# Designing a minibinder against a bacterial PqqD family protein

The binder covers a surface of a bacterial PqqD family protein where an exposed strand edge runs beside a largely hydrophobic patch of helices, with charged residues around the rim. Every structure and every effect on binding described here is a computational prediction, plausible but not measured.

Target sequence: MTDQLKQPAWVDGVLATKPVPARAFTLGEDDRVSISVPRFDGYVLKRILVPLLKKPDFSIRLDPFGSFVWKHCDGSKTGEEIAQLLADQWPEETEMRLRLAMFLRLLLGQGHLADSRAPQK

Starting binder, 74 residues: ELVNVTVTVEIEDDDNGEVNETKTVNVTVRPDEVKTVTVKTKKGKIVQVPVALEPDGKPVKAVYMYIDDDDDDD

The predicted pose of the binder on its target:
Amino acid sequence: MTDQLKQPAWVDGVLATKPVPARAFTLGEDDRVSISVPRFDGYVLKRILVPLLKKPDFSIRLDPFGSFVWKHCDGSKTGEEIAQLLADQWPEETEMRLRLAMFLRLLLGQGHLADSRAPQK
Amino acid sequence: ELVNVTVTVEIEDDDNGEVNETKTVNVTVRPDEVKTVTVKTKKGKIVQVPVALEPDGKPVKAVYMYIDDDDDDD
């Protein structure tokens, strides 16, 4: 329909995914999500070196928007369904669909989220 | 068709969640592009904010991501 002509084509594709966490995370006392990301991944030498470092990983703390989205990424909901939950939570905000698509695209691309529709093989 | 926009990054304090630092960044983006703005706080922390343009040319900040690359807090 003509209503979709205002948004970039990649948005619909991202919102068709069913995102699920692919990293360890914690829920803080402020209801904020923190994602734990390994600093060195892949090689045995890096795994040996990491125990010698004080900080073997780093964290990404999400703002309230990102935390809300992350908590709904349980593999059972599409991005479109999460977009509706955002509209219910922030009914005065008009940019939430685009913000959600940008967020999901980035976190899927960085491996913090995975698309549960995708074959694991 | 590159568009130059000014984005205001409002960085919250670790301790209380109130905005305690503001940075202004000039960003050049295409209409269909998402570009991640990276800023460093006075405390040396990294904040990343994905930015894109609405159809009317207004910049949109998707999310604030606070990267803690310091010691564990426990």

At the start, binder Tyr64, Tyr66 and Asp68 pair backbone to backbone with target Asp63, Arg61 and Ser59, while binder Val60, Ala62, Val63 and Met65 lie against the helices. Each candidate adds binder mutations to the running best, initially this starting design.

## Glu10 to Pro and Val63 to Phe

Relative to the running best, Glu10 to Pro with Val63 to Phe makes the predicted interaction weaker. In its loop, binder Val63 touches target Asp63, Phe65 and Phe103. The larger Phe leaves Asp63 and adds target Leu86, Met96, Arg99 and Leu100, but binder Ala62 loses its hold on Arg99. Position 10 has no steady target contact either way. Proline may disrupt the first strand there, masking any benefit from the ring.

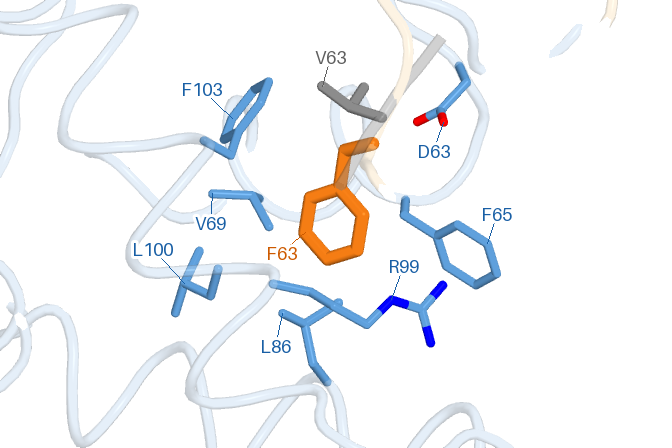
Val63 to Phe, with the old side chain gray, the new one orange, and target residues including Phe65, Leu86 and Phe103 blue. In every panel, a dashed line is a polar contact in that particular model; a bond that most other predictions lack is treated as absent in the text.

## Met65 to Val and Ile67 to His

The binder bearing Met65 to Val and Ile67 to His is predicted to engage the target far less tightly than the running best does. On the binder's sixth strand, Met65 rests on target Ile60, Leu62 and Leu106, and Ile67 on target Phe58 and Ile60. The candidate cannot be placed reliably, so its contacts are unknown. Shortening one side chain and making the other polar plausibly undermines this hydrophobic face.

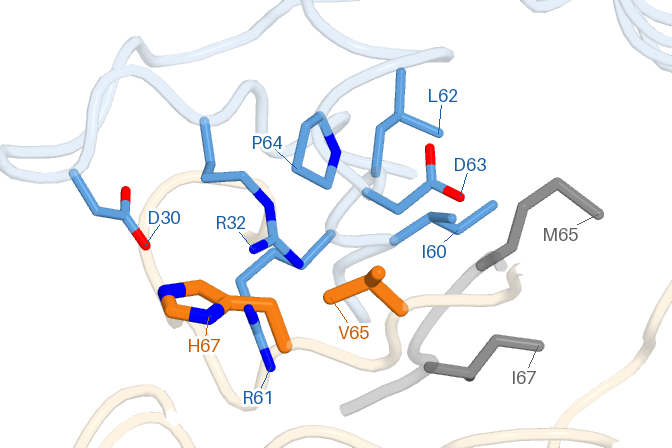
Met65 to Val and Ile67 to His, laid onto the earlier design's pose near target Ile60, Arg61 and Leu62.

## Tyr66 to Asp and Asp68 to Asn

Consider Tyr66 to Asp with Asp68 to Asn: the pair greatly hurts predicted binding. Both original residues pair with the target strand, and binder Tyr66 also lies against target Arg61. No dependable bound arrangement emerges afterward. Asp and Asn retain the backbone groups needed for pairing, so the lost ring and Asp's low strand propensity are possible causes.

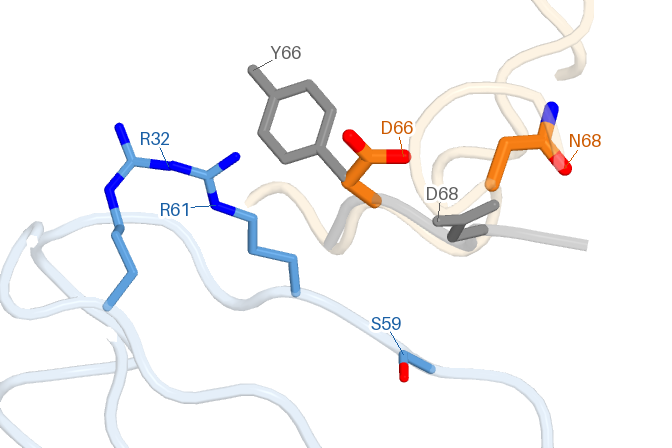
Tyr66 to Asp and Asp68 to Asn, with target Arg32, Ser59 and Arg61.

## Glu12 to Ile, Asp32 to His, Val63 to Ala and Tyr64 to Phe

Given Glu12 to Ile, Asp32 to His, Val63 to Ala and Tyr64 to Phe, binding is expected to diminish. Binder Ile12 gives up salt bridges to target Arg32 and Arg61, and the smaller Ala63 no longer reaches target Asp63. Binder Phe64 preserves the backbone bonds, while His32 gains contact with target Pro8 and a hydrogen bond to target Trp10. The lost charge pairing and bulk may outweigh those gains.

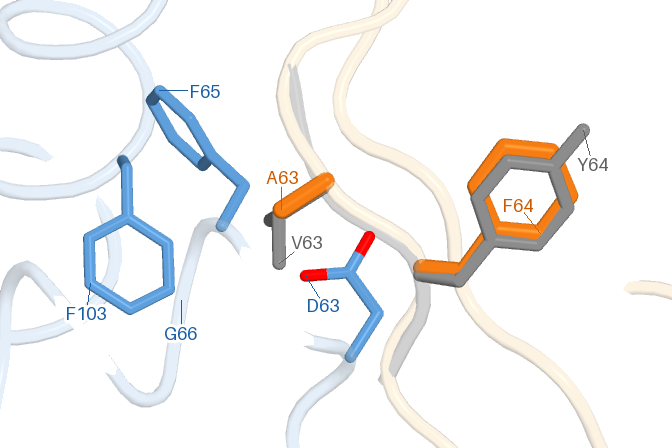
Tyr64 to Phe and Val63 to Ala, with target Asp63, Phe65 and Phe103.

## Glu12 to Thr, Val34 to Phe, Ala62 to Tyr and Asp69 to Glu

Together, Glu12 to Thr, Val34 to Phe, Ala62 to Tyr and Asp69 to Glu sharply weaken predicted binding. Binder Glu12 and Asp69 originally form salt bridges, and the small loop residues Val34 and Ala62 both touch target Met102. Two aromatic rings might overcrowd that spot, but the candidate's placement is too uncertain to tell.

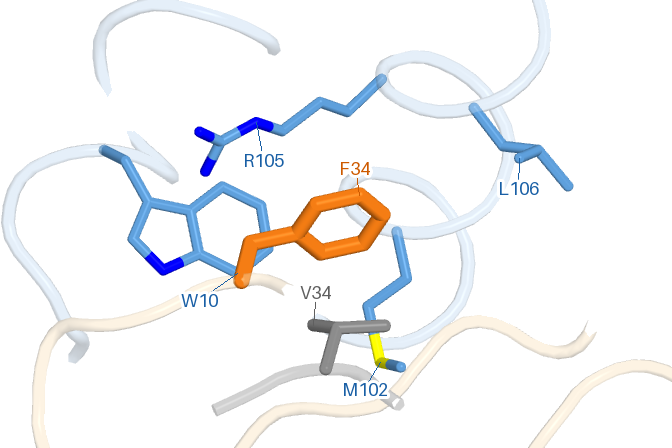
Val34 to Phe, with target Trp10, Met102, Arg105 and Leu106.

## Glu1 to Gln and Glu54 to Ala

Relative to the running best, Glu1 to Gln with Glu54 to Ala makes the predicted interaction stronger. Glu54, on the binder's fourth strand, holds a negative charge near target Glu95, whereas Ala sits against that residue without repulsion. Nearby, binder Leu53 meets target Leu5, and binder Pro55 trades contact with target Lys6 for a backbone hydrogen bond with Leu5. Since position 1 has no steady target contact, relief of repulsion is the likelier explanation. Both mutations carry forward.

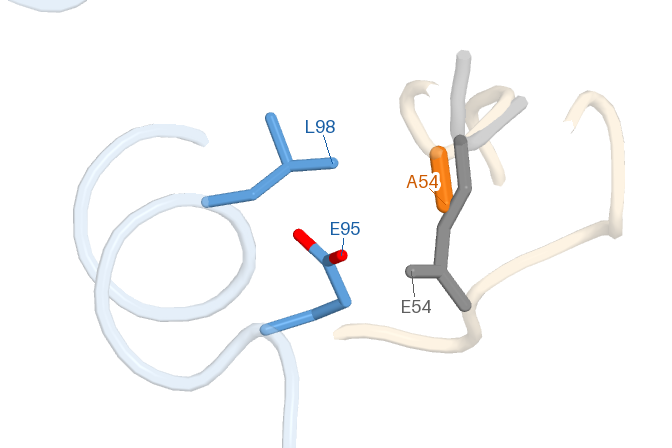
Glu54 to Ala, with target Glu95 and Leu98.

## Asp15 to Thr, Pro31 to Thr, Met65 to Gln and Asp68 to Glu

With Asp15 to Thr, Pro31 to Thr, Met65 to Gln and Asp68 to Glu, the modelled binder holds the target far less tightly than the running best does. Binder Gln65 keeps target Ile60 but loses Leu106. Binder Glu68 retains the strand pairing, Thr31 settles against target Leu5, and position 15 stays out of the interface. A polar amide in a hydrophobic site is the main suspect.

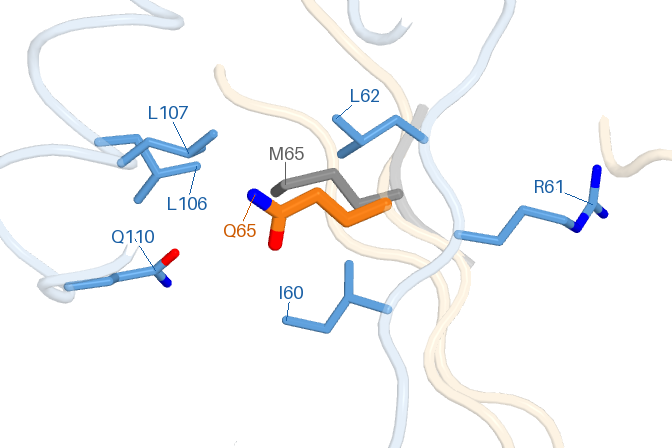
Met65 to Gln, with target Ile60, Leu62 and Leu106.

## Asp68 to Lys and Asp70 to Gly

Take Asp68 to Lys with Asp70 to Gly: predicted binding hardly changes. Binder position 68 keeps its backbone bond with target Ser59 despite the charge reversal, suggesting that its backbone matters more than its side chain. In the binder's tail, Gly70 gains a backbone hydrogen bond to target Lys55, while Asp69 leaves target Phe58. Neither mutation is kept.

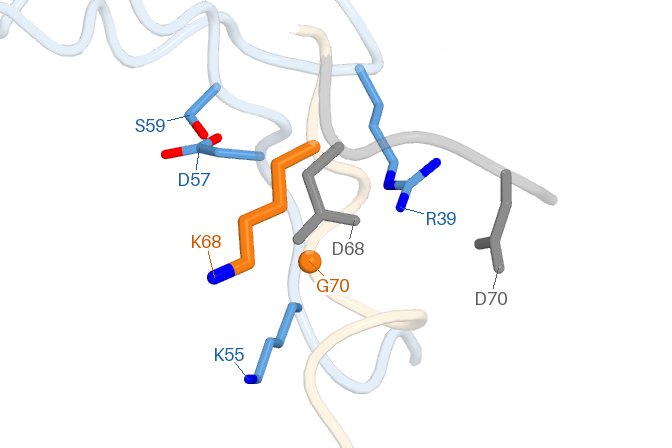
Asp68 to Lys and Asp70 to Gly, with target Arg39, Lys55, Asp57 and Ser59.

## Pro55 to Trp, Val60 to Lys, Tyr66 to Gln and Asp69 to Val

Given Pro55 to Trp, Val60 to Lys, Tyr66 to Gln and Asp69 to Val, expected binding is greatly diminished. On the binder's fifth strand, Lys60 forms a salt bridge with target Glu93 but abandons Val's contacts with target Leu98 and Arg99. Binder Trp55 loses the backbone bond to target Leu5, and Val69 the salt bridge to target Arg39, although Gln66 stays paired with target Arg61. Several losses probably add up.

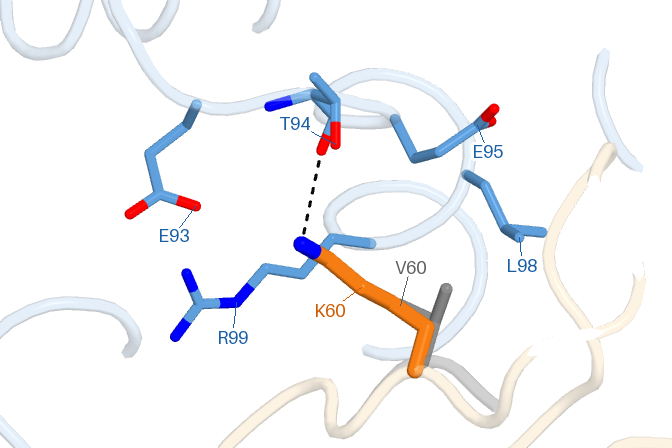
Val60 to Lys, with target Glu93, Glu95, Leu98 and Arg99.

## Asp15 to Arg and Pro55 to Ala

Asp15 to Arg with Pro55 to Ala has essentially no effect on predicted binding. Binder position 15 still has no steady partner, and Ala55 makes the same backbone bond with target Leu5 as Pro does. The proline ring therefore seems dispensable in this loop. The running best stays as it is.

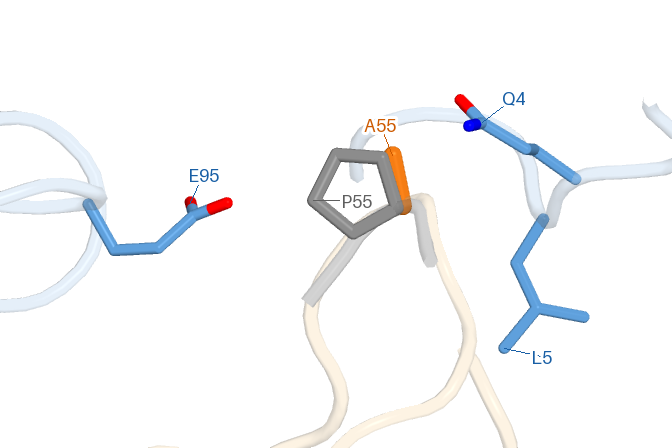
Pro55 to Ala, with target Gln4, Leu5 and Glu95.

## Asn16 to Thr, Val63 to Phe, Met65 to Leu and Asp68 to Lys

Relative to the running best, Asn16 to Thr, Val63 to Phe, Met65 to Leu and Asp68 to Lys make the computed interaction stronger. Binder Phe63 keeps Val's contacts with target Phe65 and Phe103 and extends among Gly66, Leu86, Met96, Arg99 and Leu100 of the target helices. Binder Leu65 adds target Phe103 to Ile60 and Leu106. Binder Lys68 stays paired with target Ser59, despite the like charge of target Arg61 nearby, and Thr16 lies outside the interface.

Fuller hydrophobic packing probably explains the gain, though no mutation is isolated. It also suggests that Pro10 is the liability in the earlier Phe63 candidate. All four mutations carry forward.

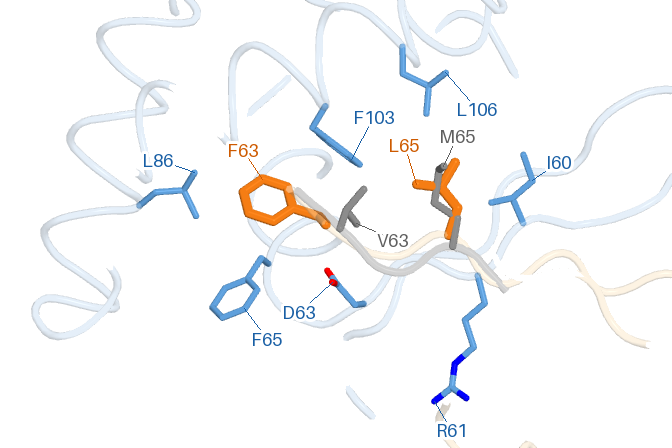
Val63 to Phe and Met65 to Leu, with target Ile60, Phe65, Leu86, Phe103 and Leu106.

## Glu12 to Asp and Tyr66 to Glu

The binder bearing Glu12 to Asp and Tyr66 to Glu is predicted to engage far less tightly than the running best. The shorter Asp12 only grazes target Arg32, and binder Glu66 takes over that salt bridge while staying paired with target Arg61. Binder Asp14 also gains a bridge to Arg61. These charge pairs apparently cannot replace the tyrosine ring, the reach of Glu12, or both.

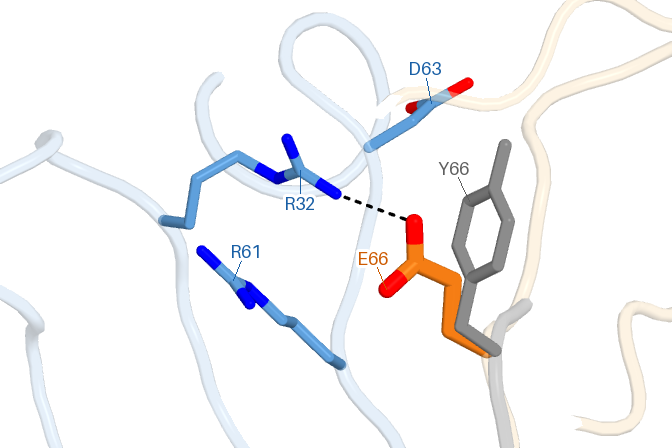
Tyr66 to Glu, with target Arg32, Arg61 and Asp63.

## Glu12 to Asp, Leu53 to Val, Ala62 to Ile and Asp69 to Glu

Consider Glu12 to Asp, Leu53 to Val, Ala62 to Ile and Asp69 to Glu: predicted binding suffers badly. Binder Asp12 keeps its bridge to target Arg32 here, but Val53 loses target Leu5, Ile62 loses target Arg99, and Glu69 loses the bridge to target Arg39. Other contacts with target Leu5, Trp10 and Glu95 also disappear, perhaps because extra bulk at position 62 shifts the binder.

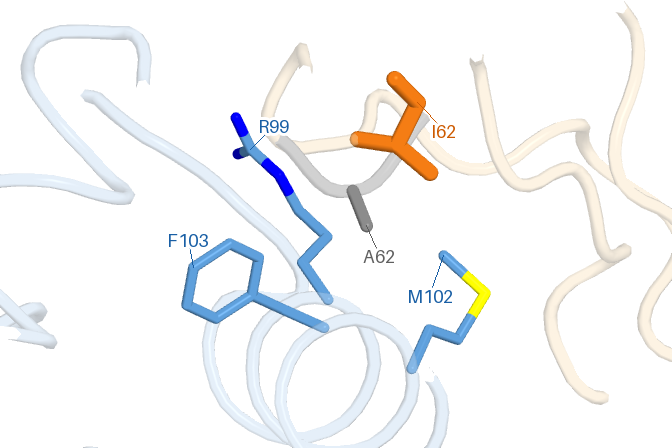
Ala62 to Ile, with target Arg99, Met102 and Phe103.

## Pro55 to Gln and Asp74 to Tyr

Given Pro55 to Gln and Asp74 to Tyr, expected binding is about unaltered. Binder Gln55 drops Pro's contacts with target Gln4 and Glu95 but retains the backbone bond to target Leu5. At the binder's end, Tyr74 rests on target Lys54, which Asp only brushes, while binder Asp70 loses a salt bridge to target Lys55. These changes may be minor or may cancel, and neither mutation is kept.

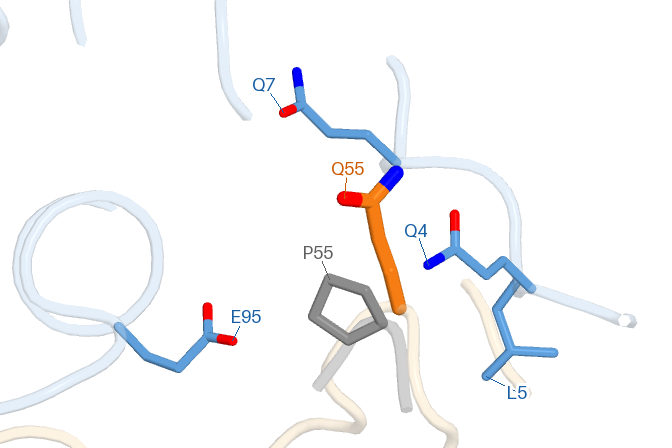
Pro55 to Gln, with target Gln4, Leu5, Gln7 and Glu95.

## Pro50 to Leu and Pro55 to Gln

Pro50 to Leu with Pro55 to Gln weakens predicted binding. Binder Gln55 behaves as in the previous candidate, which casts suspicion on Leu50 in the fourth strand. Yet Leu touches target Met102 and Leu106 just as Pro does, so its own contacts do not explain the result. The effect may be indirect, since binder Asp32 loses its hydrogen bond to target Trp10.

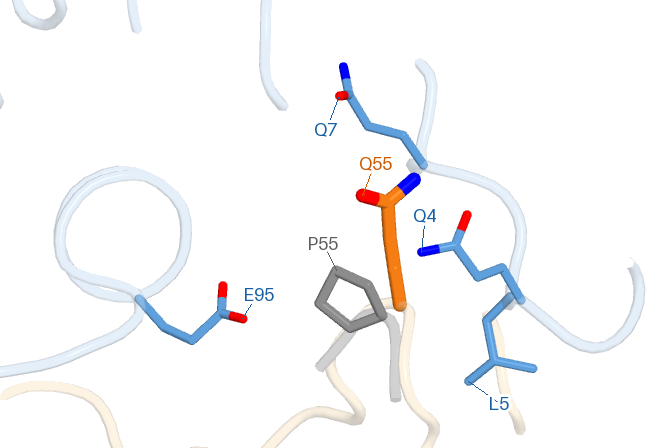
Pro55 to Gln in this candidate, beside target Gln4, Leu5, Gln7 and Glu95.

## Asp32 to Trp, Val60 to Lys, Phe63 to Met and Leu65 to Trp

Relative to the running best, Asp32 to Trp, Val60 to Lys, Phe63 to Met and Leu65 to Trp make the modelled interaction much weaker. Both tryptophans find new partners, including target Pro8 for Trp32 and target Leu62 and Leu107 for Trp65. Binder Lys60 exchanges target Arg99 for a salt bridge with target Glu95, and Met63 loses target Met96. Binder residues 53 to 55 lose contacts with target Leu5 and Glu95, suggesting that added bulk unseats another part of the interface.

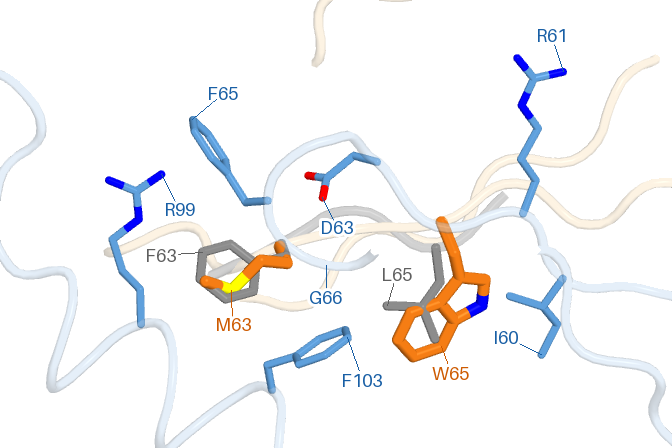
Phe63 to Met and Leu65 to Trp, with target Ile60, Phe65, Arg99 and Phe103.

## Ala54 to Met, Leu65 to Met, Ile67 to Met and Asp72 to Lys

With Ala54 to Met, Leu65 to Met, Ile67 to Met and Asp72 to Lys, the binder is predicted to hold far less tightly than the running best. Binder Met65 loses target Phe103, and Met67 moves from target Phe58 to Ile60. Binder Met54 still touches target Glu95, and Lys72 has no steady partner. Contacts with target Leu5 and Trp10 also fall away. Flexible methionines may fit these sites less snugly than the residues they replace.

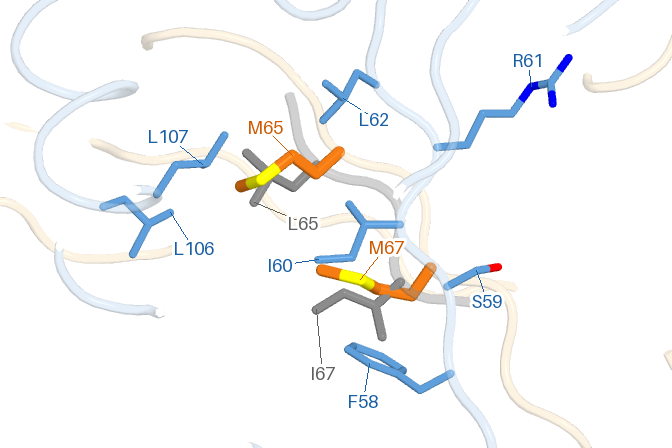
Leu65 to Met and Ile67 to Met, with target Phe58, Ile60 and Leu106.

## The overall best and what the target favors

The overall best carries Glu1 to Gln, Asn16 to Thr, Glu54 to Ala, Val63 to Phe, Met65 to Leu and Asp68 to Lys. It is predicted to bind far better than the starting design, with a confidently modelled interface.

Final binder: QLVNVTVTVEIEDDDTGEVNETKTVNVTVRPDEVKTVTVKTKKGKIVQVPVALAPDGKPVKAFYLYIKDDDDDD

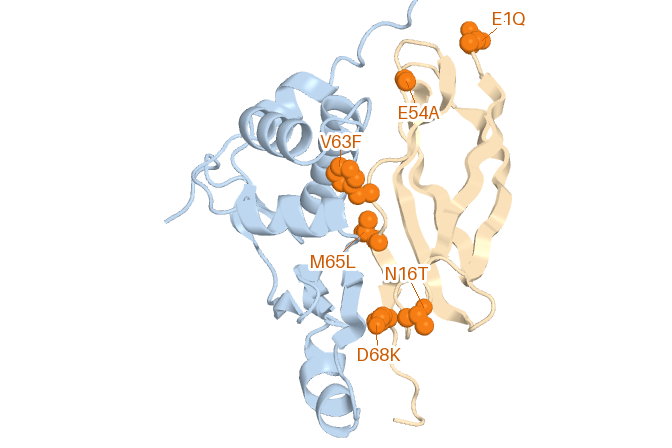
The final complex, with the target pale blue, the binder pale orange, and side chains that differ from the start as orange spheres.

Because the mutations come in groups, preferences at single positions are inferences. The predictions favor a hydrophobic center: Phe at binder position 63 reaching between the target helices, Leu at 65 against target Ile60, Phe103 and Leu106, and Ile at 67 against target Phe58. Compact binder residues Val34, Pro50, Val60 and Ala62 suit the surface around target Arg99 and Met102. Binder positions 64, 66 and 68 supply backbone pairing with the target strand, preferably with Tyr at 66.

At the rim, the predictions favor binder Glu12 and Asp69 opposite target Arg32 and Arg39, and a small neutral residue at 54 beside target Glu95. Binder positions 55 and 68 tolerate some variety, provided their backbone bonds survive. The features to avoid are an acid beside target Glu95, polar or oversized side chains in the hydrophobic center, bulk at binder position 62, a proline within the binder's first strand, and salt bridges gained at the cost of packing.